# Side-chain changes in a nanobody against a DUF1905 domain-containing protein

Target, a DUF1905 domain-containing protein from Actinomycetota: MSAAFTFTATVWLWNGDSAWHFISLPEDVADEIEAITHGHTRGFGSVPVEVRSADVTWKTSIFPDRKSGTYLLPLKKQVRQDLGGCEEDSRVTVTVRIREM

Starting nanobody, numbered sequentially along the chain: QVQLQESGGGLVQAGESLRLSCAASGGTSSIFRMGWFRQAPGKEREFVASISMVYGTTYAMDFVKGRFTISRDNSKNTLYLQMNSLKPEDTAVYYCAAQLIFSADDSDDDNLYWGQGTQVTVSS

This is the structural model for those sequences.
């Protein structure tokens, strides 16, 4: 049984540019993911996940971010379109499931 | 396809310095993080230092903290590793790595790309 986490977060842009859209995981979710994945991450510590929001499901990785102390979840353009738009300051509810390593 | 090319390796004596460079080309606008790893003979590849392309913040492992400094050229996708006070145990092949933000095919690989490596040898 893979762990899954549901939360609502606010979309933000890197440098205020519309090129890269992110949400940040809540600290408690990030702490649990760090605990689950300790010793099993590759490269820079990214974690492969499956993400669901409403009826949209996609695969991506979440990236540890030392400045915020949590993980960043990128929202690629096709996903934002499928969700009906995820512009800056939108709130989005997602369920994040860690994928098999 | 992102391509990474390291340079600056060589043979130096303990206590000396070297500066490694890594030039990134091909699709570099998607690079989220860059860093350096090293692999000594008979050992597994280990992480050395990284820099976030989002915040510019850096992180380095304790075994090199205070001796190695990672930096980047803001106008280019060039990563540097300044290595000071080198020790014989720093002898390794040093690899540049880049992590892209998105997989091209959503296969969920880390989207992690590696250079070919540059040899650093520190004699006592």
């Amino acid at each position: 049984m893979s762990a899954a986490f549901t939360f609502t977060a606010t979309v933000w842009l890197w440098n205020g540019d519309s090129a890269w859209h992110f949400i940040s995981l809540p600290e408690d979710v990030a702490d649990e993911i760090e605990a689950i994945t300790h010793g099993h991450t590759r490269g820079f510590g990214s974690v492969p996940v499956e993400v669901r929001s409403a009826d949209v499901t996609w695969k991506t990785s979440i990236f540890p971010d030392r400045k915020s102390g949590t993980y960043l979840l990128p929202l690629k353009k096709q996903v934002r379109q499928d969700l009906g738009g995820c512009e800056e300051d939108s709130r989005v509810t997602v369920t994040v499931r860690i994928r098999e390593m | 396809q992102v391509q990474l090319q390291e340079s600056g390796g060589g043979l130096v004596q303990a206590g000396e310095s070297l500066r490694l460079s890594c030039a990134a080309s091909g699709g570099t606008s998607s690079i989220f993080r860059m860093g350096w790893f090293r692999q000594a003979p008979g050992k597994e590849r280990e992480f050395v230092a990284s820099i976030s392309m989002v915040y510019g913040t850096t992180y380095a492992m304790d075994f090199v903290k205070g001796r190695f400094t990672i930096s980047r050229d803001n106008s280019k996708n060039t990563l540097y590793l300044q290595m000071n006070s080198l020790k014989p145990e720093d002898t390794a092949v040093y690899y540049c790595a880049a992590q892209l933000i998105f997989s091209a095919d959503d296969s969920d690989d880390d989207n992690l790309y590696w250079g070919q490596g540059t040899q650093v040898t520190v004699s006592s």

All structures and binding outcomes described here are computed predictions, not laboratory measurements.

## S30->H, S50->V and I101->R

The variant combining S30->H, S50->V and I101->R ranks far lower than the starting design, which remains the template. No reliable pose is obtained. In the template, CDR1 residue S30 only grazes target W20, S50 in CDR2 rests against target F44, and I101 in CDR3 packs among target W20, F22, F63 and P74. Placing a charged arginine in that hydrophobic cluster is a plausible cause, although the changes are not separated.

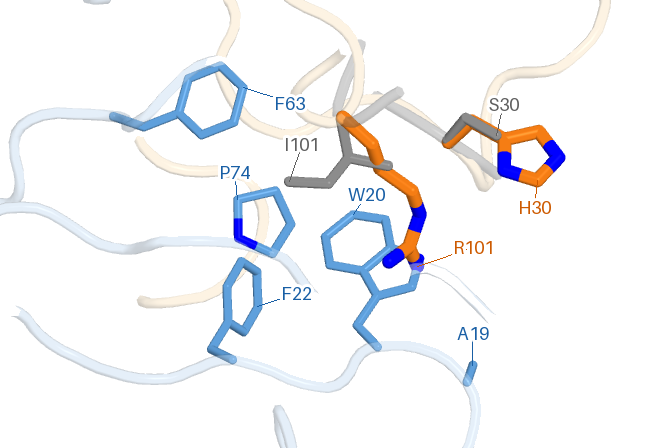
I101->R and S30->H overlaid on the template's pose near target W20, F22, F63 and P74, with old side chains gray, new ones orange and target residues blue. In every panel, a dashed line is a polar contact in that particular model; some don't hold up in repeat predictions, and the text doesn't count them.

## I31->F

I31->F leaves predicted binding essentially unchanged, and the template is kept. Isoleucine and phenylalanine both make only marginal contact with target W20. This CDR1 position appears too peripheral for a larger hydrophobic group to add useful packing.

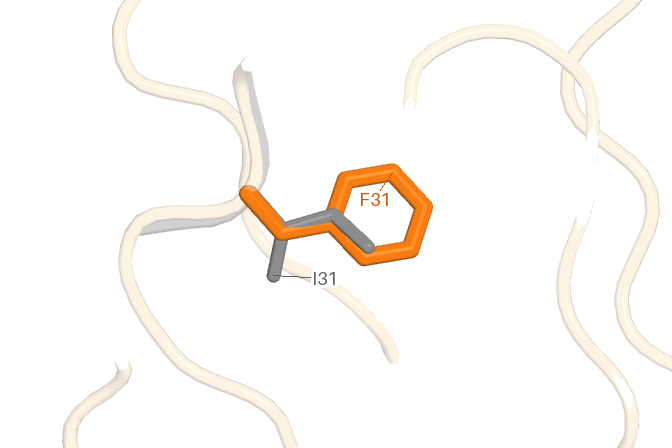
I31->F, with no target residue near enough to be drawn.

## D108->S

With D108->S, the predicted effect is neutral and the template stands. The CDR3 aspartate lies against target K59 and forms a salt bridge with target R99, whereas serine only brushes target P48, S61 and R99. The salt bridge seems dispensable, perhaps because water competes well for both charges.

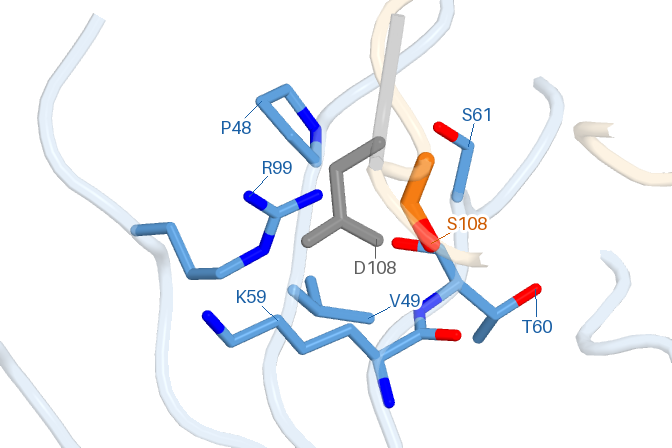
D108->S beside target P48, K59, S61 and R99.

## Q99->Y, D106->W and D108->F

Together, Q99->Y, D106->W and D108->F are predicted to impair binding severely, and none is retained. The variant has no dependable pose. In the template's CDR3, Q99 packs against target F44 and F63 and hydrogen-bonds to target S46, while D106 and D108 pair with target K76 and R99, respectively. Bulky aromatics remove those charge pairs and may crowd the interface. Since serine is tolerated at binder position 108, loss of that charge alone is an unlikely explanation.

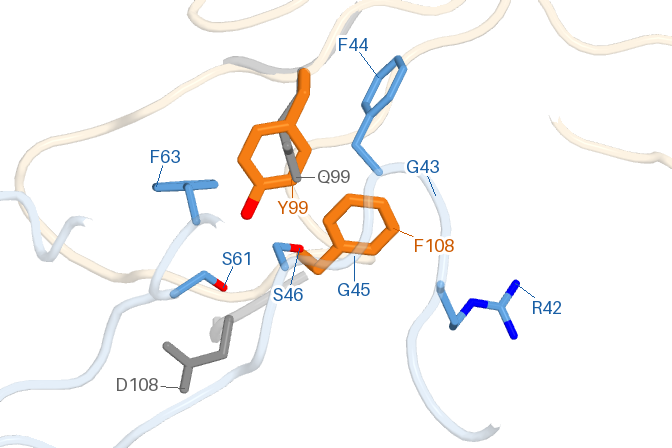
D108->F and Q99->Y overlaid on the template's pose near target R42, F44, S46, S61 and F63.

## Y59->H

The Y59->H variant ranks level with the template and is not adopted. Histidine preserves this CDR2 position's packing against target R66 and adds a hydrogen bond to it. Elsewhere, binder Q99 loses its hydrogen bond to target S46, so the gain and loss may offset each other.

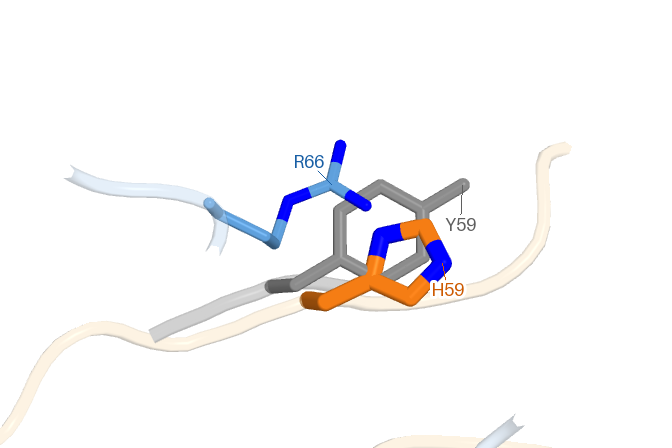
Y59->H next to target R66.

## Q99->E

Q99->E is predicted to improve binding greatly, and this variant becomes the template. Like glutamine, the CDR3 glutamate packs against target F44 and F63 and hydrogen-bonds to target S46. In CDR2, V54 gains contact with target F22, and Y55 with target W14. The unchanged local contacts do not explain so large an effect. A carboxylate may accept the serine's hydrogen bond more strongly, or complement the positive charge of nearby target R42.

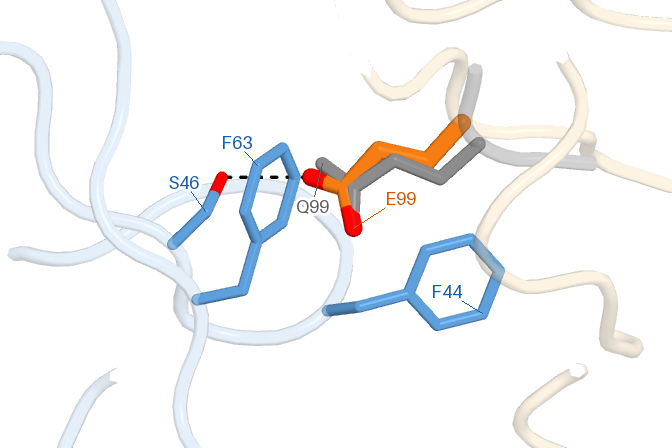
Q99->E among target F44, S46 and F63.

## I101->L

The predicted effect of I101->L is negative, so isoleucine stays. Leucine keeps the CDR3 contacts with target W20, F22 and P74 and also reaches target F63, while binder V54 gains a backbone hydrogen bond to target W14. However, binder Y55 loses its packing on target W14, and binder F102 no longer reaches target L75. Because the two side chains are isomers, shape probably matters here, with isoleucine's branching better at seating the surrounding loops.

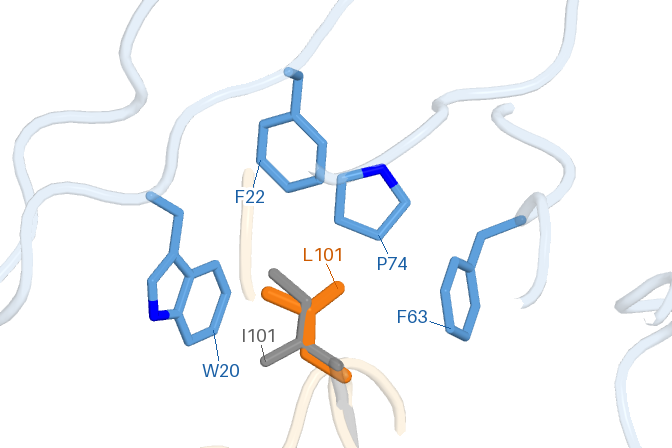
I101->L against target W20, F22, F63 and P74.

## M34->F, I101->M and F102->W

A variant carrying M34->F, I101->M and F102->W ranks lower and is set aside. CDR1 position 34 stays at the fringe of target F44. In CDR3, methionine keeps isoleucine's contacts and adds target F63, and tryptophan covers the same target P74, L75 and K76 as phenylalanine. Binder F32, however, loses contact with target W20. The result is consistent with a preference for isoleucine at position 101, but cannot be assigned to one change.

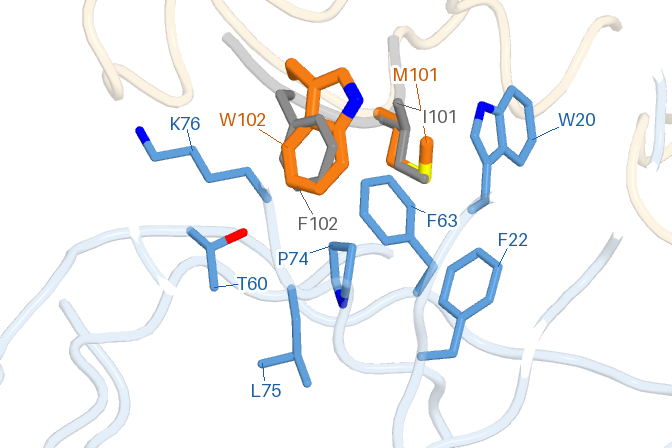
I101->M and F102->W near target W20, F22, F63, P74, L75 and K76.

## S50->N, A97->Y and S107->Q

For S50->N, A97->Y and S107->Q, the predicted effect is strongly negative, and the template is unchanged. The variant cannot be placed on the target with confidence. In the template, the small side chains of S50 in CDR2 and A97 in CDR3 both lie against target F44, while S107 in CDR3 scarcely meets target K59. Enlarging the first two, particularly to tyrosine, may take up the space that the target's ring needs.

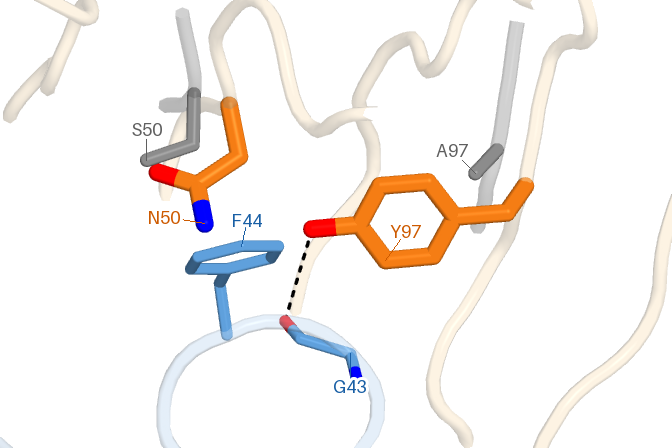
S50->N and A97->Y around target G43 and F44.

## F32->L, Y55->W and D110->S

The combination of F32->L, Y55->W and D110->S is predicted to impair binding and is not carried forward. F32 in CDR1 spans target W20, F22, F63 and L72, of which leucine retains only F63. In CDR2, tryptophan keeps contact with target K67, trades target W14 for W12 and hydrogen-bonds to target D65. Neighboring binder V54 gains a backbone hydrogen bond to target W14 but loses target W20 and F22. CDR3 position 110 has no stable contact in either form. Thinner packing on the target's aromatic cluster is a likely contributor.

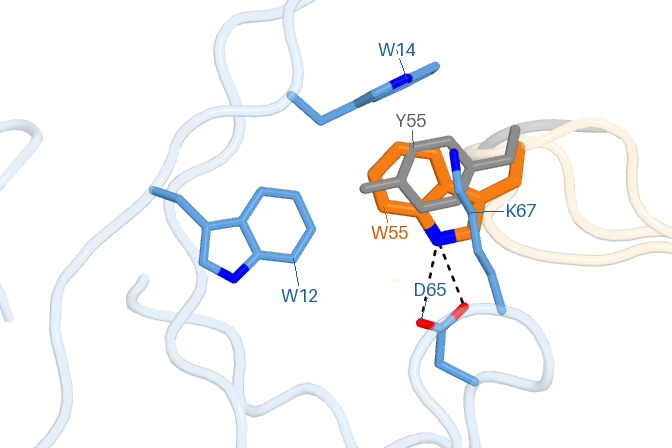
Y55->W near target W12, W14, D65 and K67.

## S29->N, G35->H and N111->Y

With S29->N, G35->H and N111->Y, the variant ranks much lower, and the template is retained. No credible pose emerges. The original residues make only glancing contacts: S29 and G35 in CDR1 with target W20 and F44, respectively, and N111 in CDR3 with target S61 and F63. These contacts do not account for the result, though larger side chains could crowd the target or distort the nanobody.

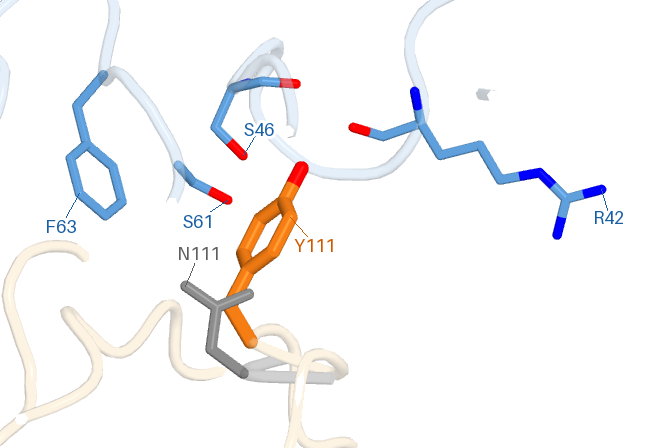
N111->Y overlaid on the template's pose near target R42, S46, S61 and F63.

## Y55->W, E99->Q and D106->E

Y55->W, E99->Q and D106->E together have a large negative predicted effect and are discarded. The CDR2 tryptophan again leaves target W14 for W12 and hydrogen-bonds to target D65. In CDR3, E106 preserves the salt bridge with target K76, while Q99 still packs against target F44 and F63 but lacks the hydrogen bond to target S46. Given the earlier gain from Q99->E alone, its reversal probably explains much of the drop.

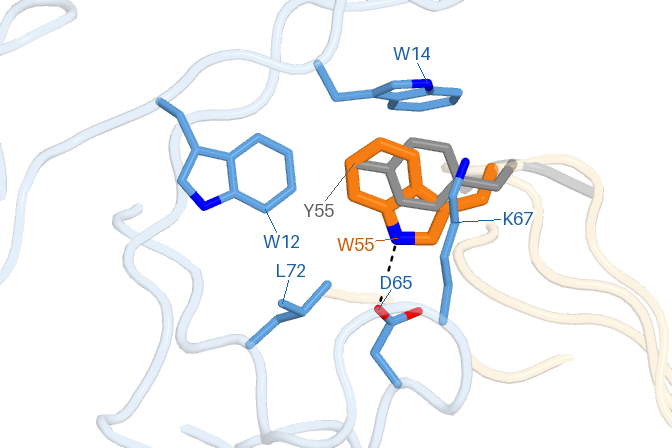
Y55->W beside target W12, W14, D65, K67 and L72.

## S30->D, S107->D and D109->L

The variant with S30->D, S107->D and D109->L ranks higher and becomes the template. CDR1 position 30 remains marginal to target W20. In CDR3, D107 turns a faint contact with target K59 into a salt bridge. L109 gives up aspartate's salt bridge with target R99, but packs against target P48 and E100 and forms a backbone hydrogen bond with target R42. Binder M53 also gains contact with target W20. The loop's charged and nonpolar groups may now match the surface better, although no single change can be credited.

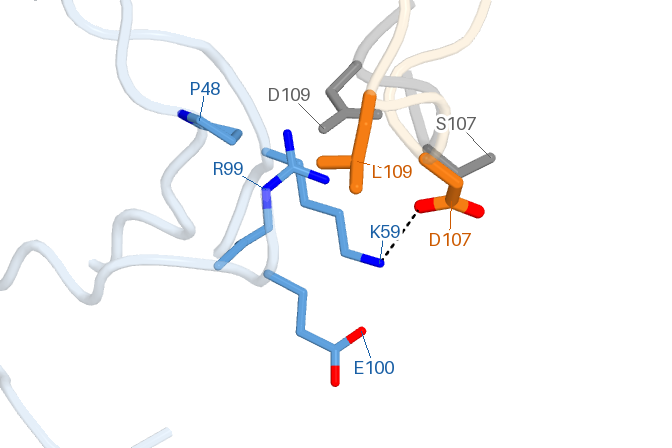
D109->L and S107->D near target P48, K59, R99 and E100.

## D106->E

D106->E makes no appreciable difference to predicted binding, so aspartate is kept. The longer CDR3 side chain maintains the salt bridge with target K76, and the residue adds packing against target K59 and a backbone hydrogen bond with target R99. Either acid appears adequate, and the extra contacts bring no evident benefit.

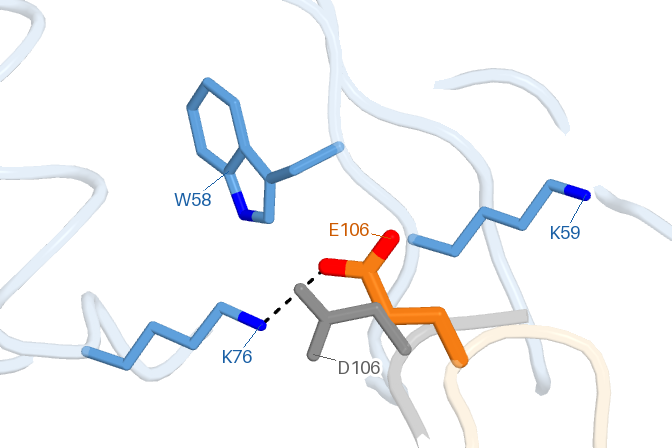
D106->E beside target W58, K59 and K76.

## L112->D

L112->D is predicted to impair binding, and the template keeps its leucine. At this CDR3 position, packing against target F44 is replaced by a hydrogen bond to that residue's backbone. Binder D108 and N111 gain hydrogen bonds with target R99 and S61, respectively, while binder M53 loses contact with target W20. The new polar contacts apparently do not make up for the lost hydrophobic cover.

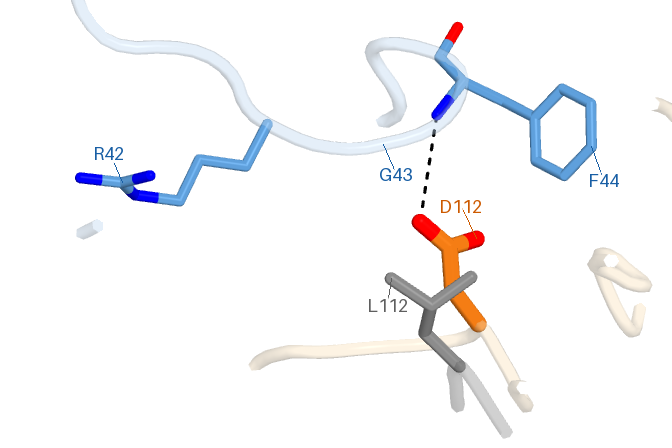
L112->D near target R42, G43 and F44.

## I31->M, R33->F and L112->F

The predicted effect of I31->M, R33->F and L112->F is positive, and all three enter the template. In CDR1, M31 remains peripheral to target W20. F33 loses arginine's hydrogen bond to the backbone of target P64, but packs against target F44, F63 and P64. In CDR3, F112 extends leucine's contact with target F44 to G43. Binder M53 also gains a backbone hydrogen bond with target W14. A more complete aromatic enclosure of target F44 plausibly explains the gain, though the individual contributions are unresolved.

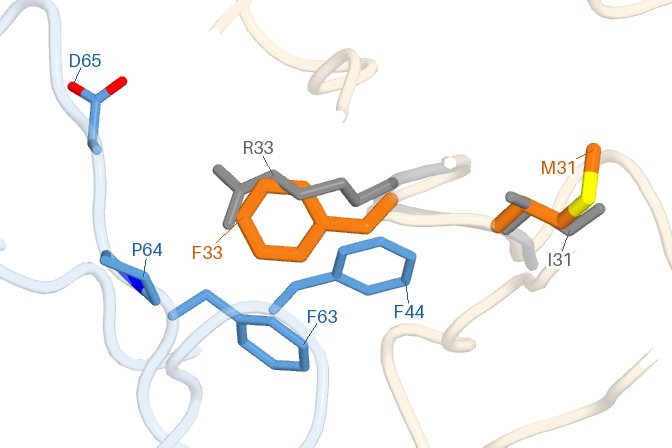
R33->F and I31->M, with target F44, F63, P64 and D65.

## The resulting design and the target's preferences

The best design carries S30->D, I31->M, R33->F, Q99->E, S107->D, D109->L and L112->F. It ranks far higher than the starting nanobody, and its interface is modelled with confidence.

Final sequence: QVQLQESGGGLVQAGESLRLSCAASGGTSDMFFMGWFRQAPGKEREFVASISMVYGTTYAMDFVKGRFTISRDNSKNTLYLQMNSLKPEDTAVYYCAAELIFSADDDDLDNFYWGQGTQVTVSS

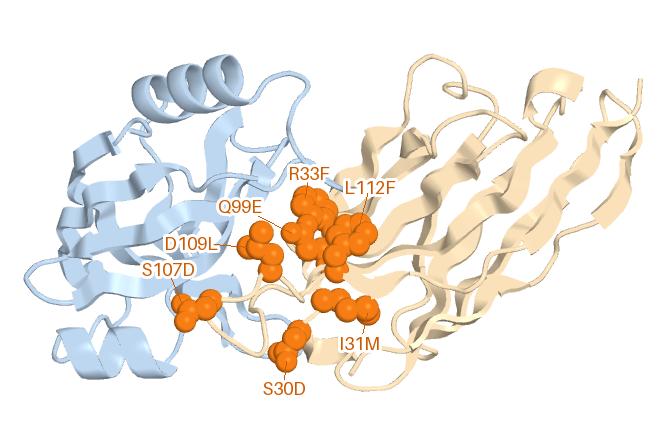
The final complex, with the target pale blue, the binder pale orange and side chains that differ from the start shown as orange spheres.

The predictions favor hydrophobic coverage of two target features. The first is the loop residue F44, surrounded by binder F33, F112 and framework residues F37 and F47, with small S50 and A97 leaving room for its ring. The second is the strand surface formed by target W14, W20, F22, F63, L72 and P74. It is covered by binder F32, M53, V54, Y55, I101 and F102, with isoleucine preferred over leucine at position 101.

Among polar residues, the clearest predicted preference is glutamate at binder position 99, which in the final model hydrogen-bonds to target S46 and forms a salt bridge with target R42. Either acid at binder position 106 pairs with target K76, while positions 31, 59 and 108 tolerate the single changes tested.

The predictions disfavor aspartate at binder position 112. Less certainly, because these changes occur only in combinations, they also argue against arginine at 101, leucine at 32, tryptophan at 55 and added bulk at 35, 50, 97 or 99, close to target F44.